# Minibinder design review: integration host factor subunit alpha

The target is integration host factor subunit alpha from Undibacterium.

Target sequence: MTKHDIVERIYSKYQGDLTRNVVKDIVSFVFDEIVREMVEDGEAKISRFGTFKLAERNAKQARNPRTGEPVMIEDRRVPKFKPSRYLQNKVNNLPVDDIKEEDD

Starting binder sequence: SRASRSLSEDTYDNFYILVFEIIRRASSSSSSPSSRMRLASKVLDDLLENVAKYWAAINAEEDEEEEEEERRRERES

Computed backbone of the complex, before any changes:
Amino acid sequence: MTKHDIVERIYSKYQGDLTRNVVKDIVSFVFDEIVREMVEDGEAKISRFGTFKLAERNAKQARNPRTGEPVMIEDRRVPKFKPSRYLQNKVNNLPVDDIKEEDD
Amino acid sequence: SRASRSLSEDTYDNFYILVFEIIRRASSSSSSPSSRMRLASKVLDDLLENVAKYWAAINAEEDEEEEEEERRRERES
């Protein structure tokens, strides 16, 4: 699933109200802001949604599958997402009305 | 102003404000403000839900790699 796939899913649901370009702008903005907050603050916490954090992965050696030559995959940071209780319940079709924002 | 994230300390509220503004600027005069507010909320919630699914799949893949590596080390020790 890509950012483009998300744009199409949202547009298919809201195409009577929004153009594709407007949906694209919304999706891009939200992704860019999450990334910016992770990079600048180390995390992006969003009430009733969850927290994005950067986790480190160690450098490792892999191989070029075409030549068999060793290739170094450098130290990298990967985004980790921890969903809030509210979001976990919502995506599992469980009640959310009892969940306070301050408990997430 | 486009310092939208500084309008509120809550990132969700910042997203809502900006999503609403994008919709408002793109809307025809036929929609009411309360209709646009409900639309912005629905779109943002649906968008965030899809974002969560996207990242959850990436996280699950990374967690499986870590668990397999850890099991490998345990078997070796």

All structures and binding changes described here come from computational prediction, not from experiment.

## Along the binder's second helix

Trial 1 makes the mutation V43Y in the binder's second helix, where Val43 rests against target Tyr14 and Ile26. The variant scores far below the starting design, which remains the baseline. It has no reliably modelled complex, probably because a tyrosine ring is too large for the space that valine fills.

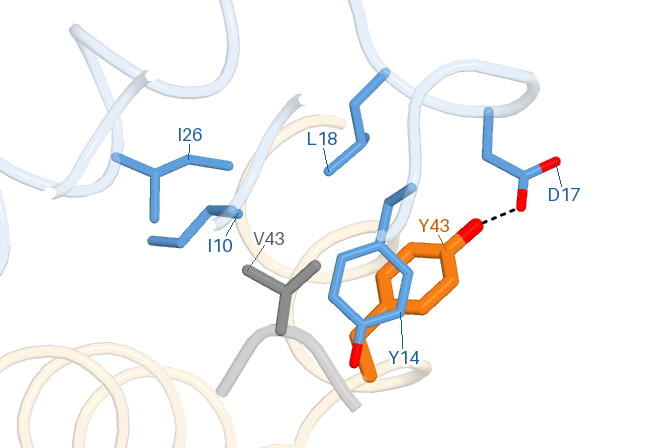
V43Y near target Ile10, Tyr14, Leu18 and Ile26, with the old side chain gray, the new one orange and target residues blue. In every panel, a dashed line is a polar contact in that particular model; only those that persist from model to model count as bonds in the text.

In trial 2, K53V replaces a lysine that only grazes target Met1. Predicted binding is essentially unchanged, and the baseline stays. Valine makes firmer contact with Met1, while binder Trp55 loses target Phe31, so the changes may offset each other.

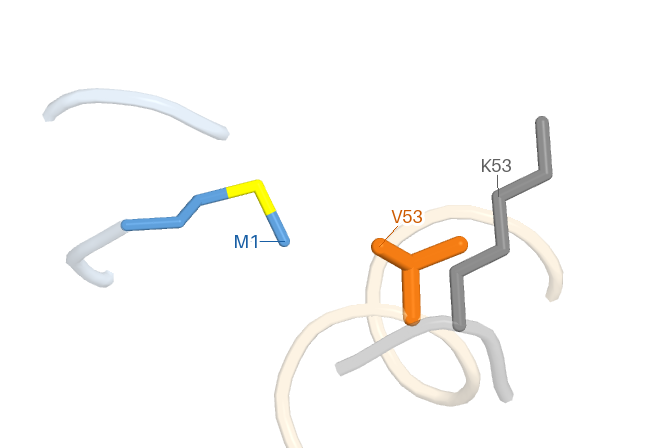
K53V beside target Met1.

Trial 3 combines V51I and W55F. Binder Val51 touches target Phe31, Phe49 and Phe52, while Trp55 meets target Phe31, Phe52, Pro79 and Phe81. Computed binding goes up, and the pair enters the baseline. Ile51 exchanges target Phe49 for Ile34, and Phe55 exchanges target Phe81 for Met38. Binder Ala52 also gains target Phe52, though binder Asn59 loses a hydrogen bond to the backbone of target Phe81. A longer aliphatic chain beside a smaller ring may fit this hydrophobic patch more closely, but neither mutation is tested alone.

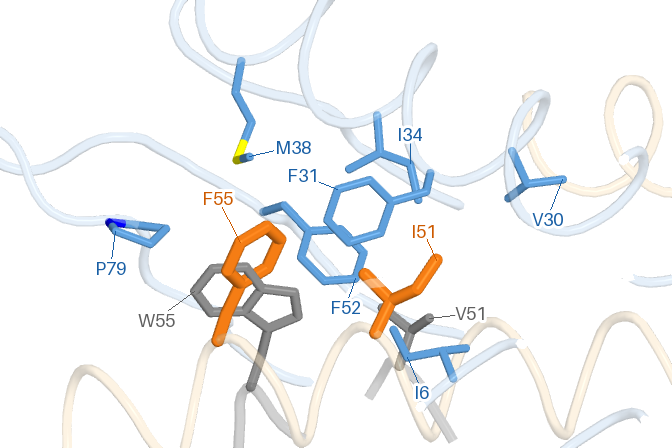
V51I and W55F among target Phe31, Ile34, Met38, Phe52 and Pro79.

## The ends and middle of the binding surface

Trial 4 introduces E70L late in the second helix, where Glu70 has no lasting contact with the target. The design scores level with the baseline and is not kept. Leucine finds no partner either, so the position appears to lie outside the interface.

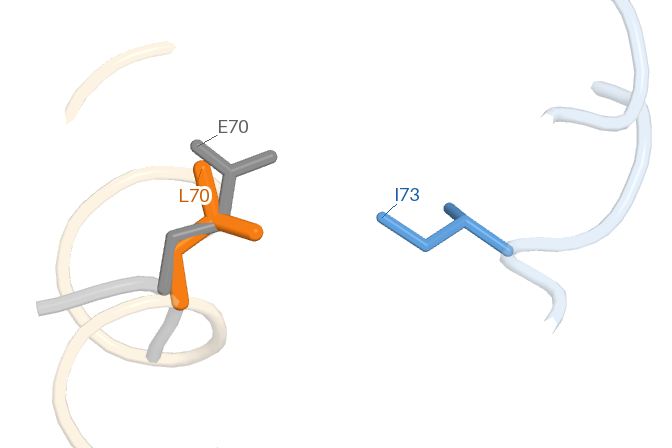
E70L and target Ile73, with the old binder overlaid on the new pose.

Trial 5 pairs S8G, in the binder's opening loop, with A56Q in the second helix. Neither original residue holds on to the target. Computed binding hardly moves, and the baseline stands. Gly8 makes no steady contact, Gln56 reaches target Phe81, and binder Lys53 settles against target Met1. These peripheral additions seem to be worth little.

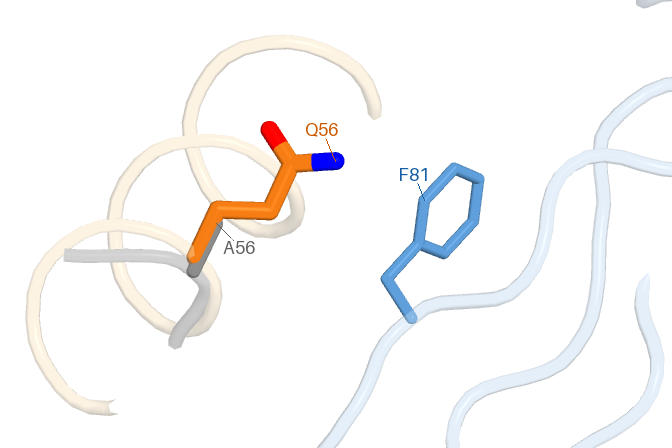
A56Q next to target Phe81.

Trial 6, L47S, changes a leucine that sits against Ile26, Val27 and Val30 on a target helix. Predicted binding is far weaker, so leucine stays. The variant cannot be placed on the target with confidence. A small, polar serine would leave this hydrophobic surface poorly covered, which suggests that Leu47 is an anchor.

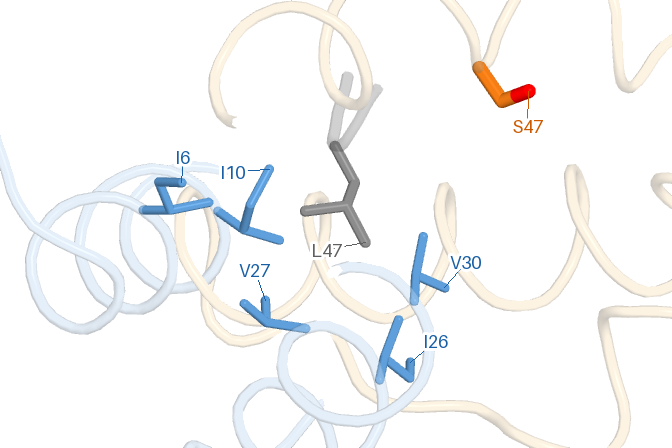
L47S near target Ile26, Val27 and Val30, with the variant overlaid on the earlier design's pose.

Trial 7 makes T11M in the first helix and N50L in the second. In this baseline, Thr11 only brushes target Lys45 and Ile46, while Asn50 touches target Ile6 and hydrogen-bonds to Arg9. The pair scores about even with the baseline and is dropped. Met11 lies against target Glu33, Glu37 and Ala44, and Leu50 against target Ile6, Arg9 and Ile10. The added nonpolar contact may merely make up for the lost hydrogen bond.

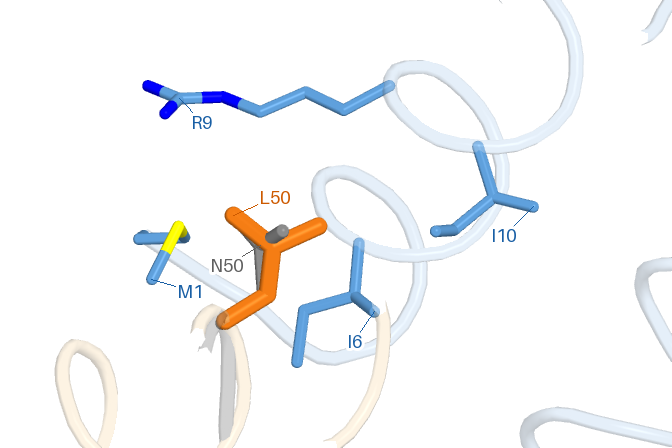
N50L with target Met1, Ile6, Arg9 and Ile10.

## Around target Ile46, Phe49 and Tyr14

Trial 8 tests L48V, at a leucine that contacts Ile46 and Phe49 on the target's strands. Computed binding goes down, and the baseline keeps Leu48. Valine touches the same residues, but binder Ala52 loses target Phe52 and binder Phe55 loses target Met38, even as the Asn59 hydrogen bond returns. The shorter, β-branched side chain, which is also less suited to a helix, may shift how the neighboring turns sit.

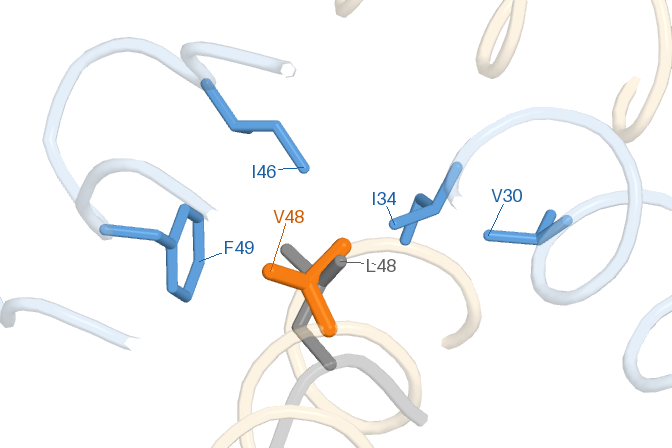
L48V among target Val30, Ile34, Ile46 and Phe49.

Trial 9 combines K42Q and L48R. Binder Lys42 leans on target Tyr14 and hydrogen-bonds to it through the backbone, while Leu48 covers target Ile46 and Phe49. The variant scores far below the baseline and is discarded. No dependable pose emerges. A charge forced against hydrophobic residues is the likelier cause, given the sensitivity of position 48 in trial 8, but K42Q may contribute.

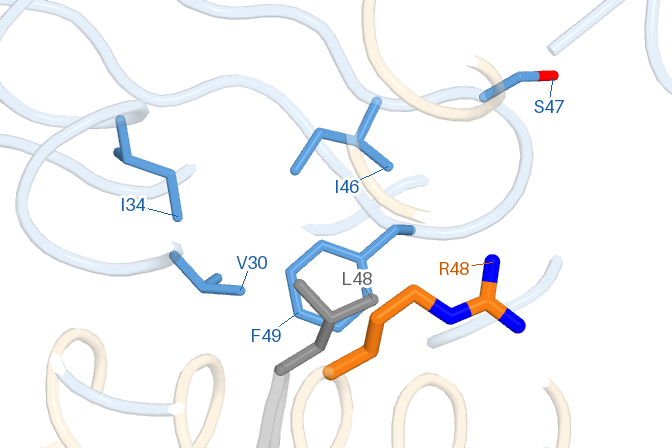
L48R near target Val30, Ile34, Ile46 and Phe49.

Trial 10 makes D46E and Y54D. Binder Asp46 touches target Lys13 and Tyr14, forming a salt bridge with the first and a hydrogen bond with the second. Binder Tyr54 covers target Met1, Thr2, Ile6 and Phe31. Predicted binding is much weaker, and neither mutation is kept. Glu46 preserves the salt bridge but loses Tyr14, and Asp54 retains only Met1. Despite some new contacts elsewhere, binder Ile51, Ala52 and Phe55 each lose a hydrophobic partner. Either the longer acid or the missing ring could be responsible, or both.

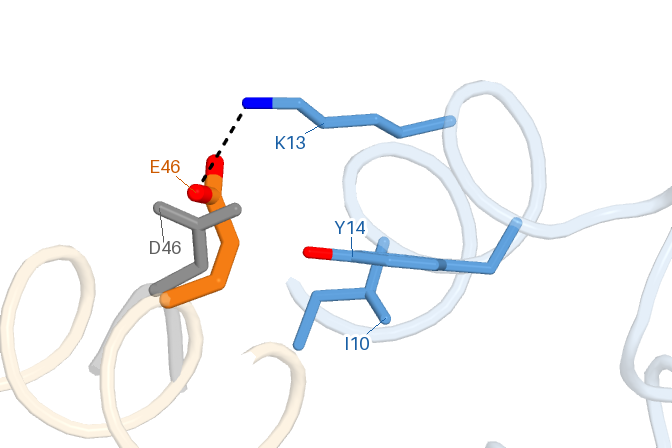
D46E with target Ile10, Lys13 and Tyr14.

## The first helix and the edges of the interface

Trial 11, D10H, changes a binder loop residue with no steady target contact in this baseline. Computed binding stays about the same, and Asp10 is retained. Histidine is equally unengaged. Elsewhere, binder Lys53 meets target Met1 and binder Arg73 hydrogen-bonds to the backbone of target Gln61, to no evident benefit.

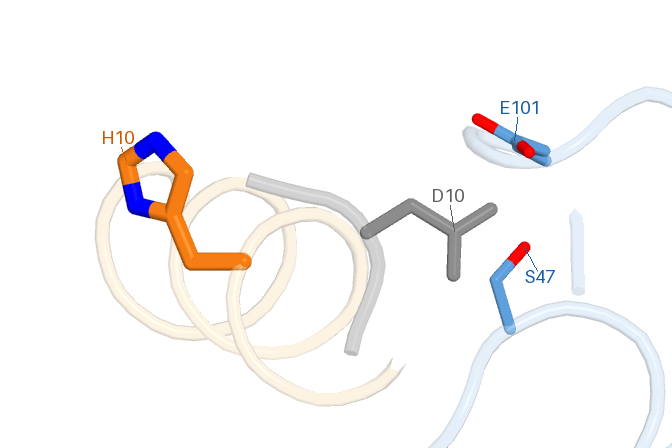
D10H with target Ser47 and Glu101.

Trial 12 brings together S8G, L18K, N59A and E62D. On the binder, Ser8 is unengaged, Leu18 touches target Phe29, Asn59 contacts target Lys80 and hydrogen-bonds to the backbone of target Pro79, and Glu62 forms a salt bridge with target Arg76. The design scores above the baseline and replaces it.

Gly8 remains free, Lys18 still lies against Phe29, and Ala59 only skims target Val78, Pro79 and Lys80. Asp62 pairs with both target Arg57 and Arg76 and touches Val78. Binder Phe15 also gains target Phe29, and binder Ile51 gains target Val30. Smaller residues at 59 and 62 may let the helix sit closer to the target's basic strands, although no single mutation can be credited.

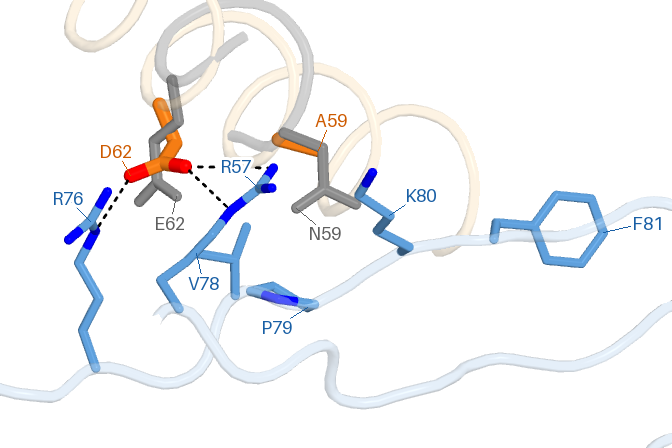
N59A and E62D near target Arg57, Arg76, Val78, Pro79 and Lys80.

Trial 13 takes N50L alone, with Asn50 now touching only target Ile6. Predicted binding is neither stronger nor weaker to any clear degree, so asparagine stays. Leucine again spans target Ile6, Arg9 and Ile10, while binder Thr11 loses target Ile46 and a hydrogen bond to the backbone of target Lys45. As in trial 7, extra hydrophobic contact here brings no net gain.

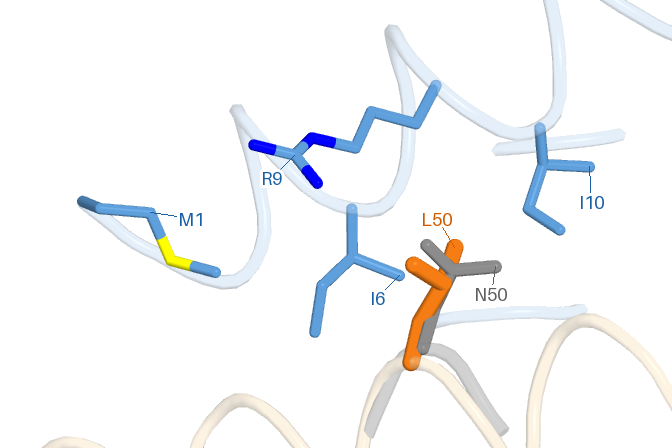
N50L beside target Ile6, Arg9 and Ile10.

Trial 14 makes F15L in the first helix, where the ring touches target Phe29, Val30, Glu33, Ile34 and Ile46. Computed binding goes up, and Leu15 joins the baseline. Leucine keeps Phe29, Val30 and Glu33 but no longer reaches the isoleucines. The contacts alone do not explain the gain, though the ring may have been crowded between the helices.

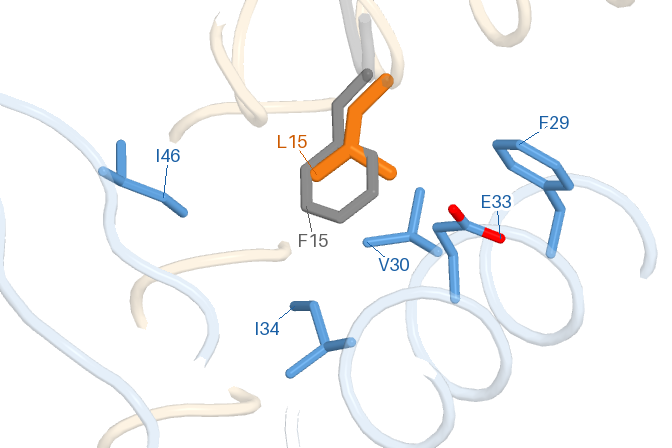
F15L among target Phe29, Val30, Glu33, Ile34 and Ile46.

## Against the target's strands

Trial 15, D63E, lengthens a binder acid that forms a salt bridge with target Arg57. The variant scores on a par with the baseline and is not adopted. Glu63 has no steady partner, and binder Lys53 is no longer close to the like charge of target Arg9. These effects may cancel, or the bridge may matter little while binder Asp62 also serves Arg57.

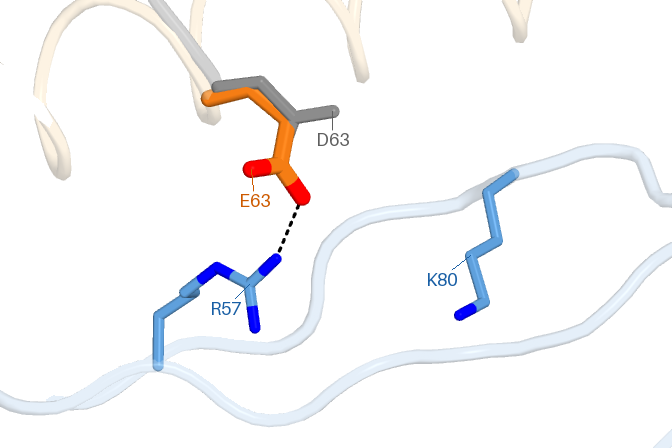
D63E with target Arg57 and Lys80.

Trial 16 pairs A52G with A56Q. Binder Ala52 nestles against target Phe49, Phe52 and Phe81, whereas Ala56 has no lasting contact. Predicted binding is weaker, and both alanines stay. Gly52 makes only faint contact with Phe52 and Phe81, while Gln56 touches target Pro83. Since A56Q is tolerated in trial 5, on an earlier baseline, glycine is the likelier cause: it removes a methyl group from the aromatic cluster and tends to destabilize helices.

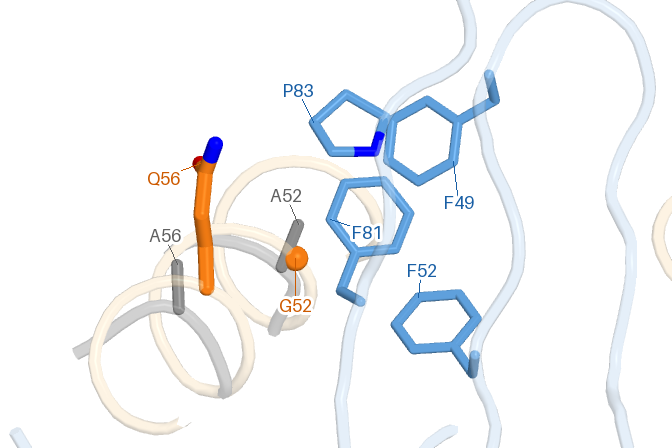
A52G and A56Q with target Phe49, Phe52, Phe81 and Pro83.

## What the target asks of a binder

The best design is the baseline from trial 14, carrying S8G, F15L, L18K, V51I, W55F, N59A and E62D. It scores far above the starting design, and its interface is predicted with confidence.

Final binder sequence: SRASRSLGEDTYDNLYIKVFEIIRRASSSSSSPSSRMRLASKVLDDLLENIAKYFAAIAAEDDEEEEEEERRRERES

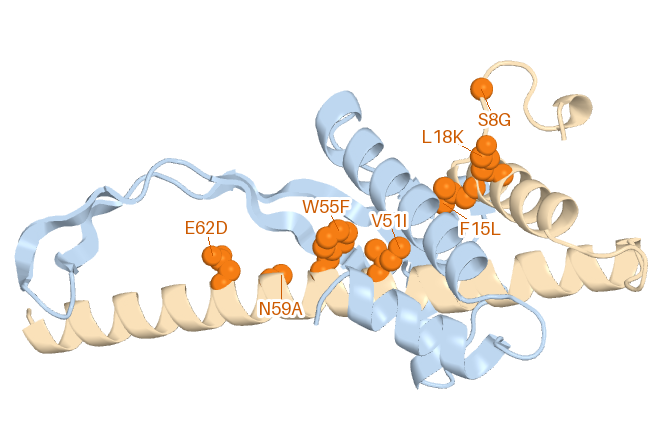
The final complex, with the target pale blue, the binder pale orange and side chains that differ from the start shown as orange spheres.

The predictions favor a closely fitted hydrophobic face on the binder's second helix. That means compact Val43 against target Tyr14 and Ile26, Leu47 against target Ile26, Val27 and Val30, and Leu48 against target Ile46 and Phe49. Binder Ile51, Ala52, Tyr54 and Phe55 extend this face across the target's phenylalanine cluster, though their individual contributions are unresolved. On the first helix, leucine is preferred to phenylalanine at position 15.

Around this core, the favored design places acids opposite basic residues: binder Asp46 by target Lys13 and Tyr14, and binder Asp62 by target Arg57 and Arg76, with a small alanine at binder position 59. The mutations tried at binder positions 10, 50, 53, 63 and 70 make little predicted difference.

The predictions argue against a bulky ring at binder position 43, a small polar residue at 47 and a shorter side chain at 48. Less directly, they also discourage charge at 48 or 54 and glycine at 52. Side-chain fit appears to matter more here than added contact.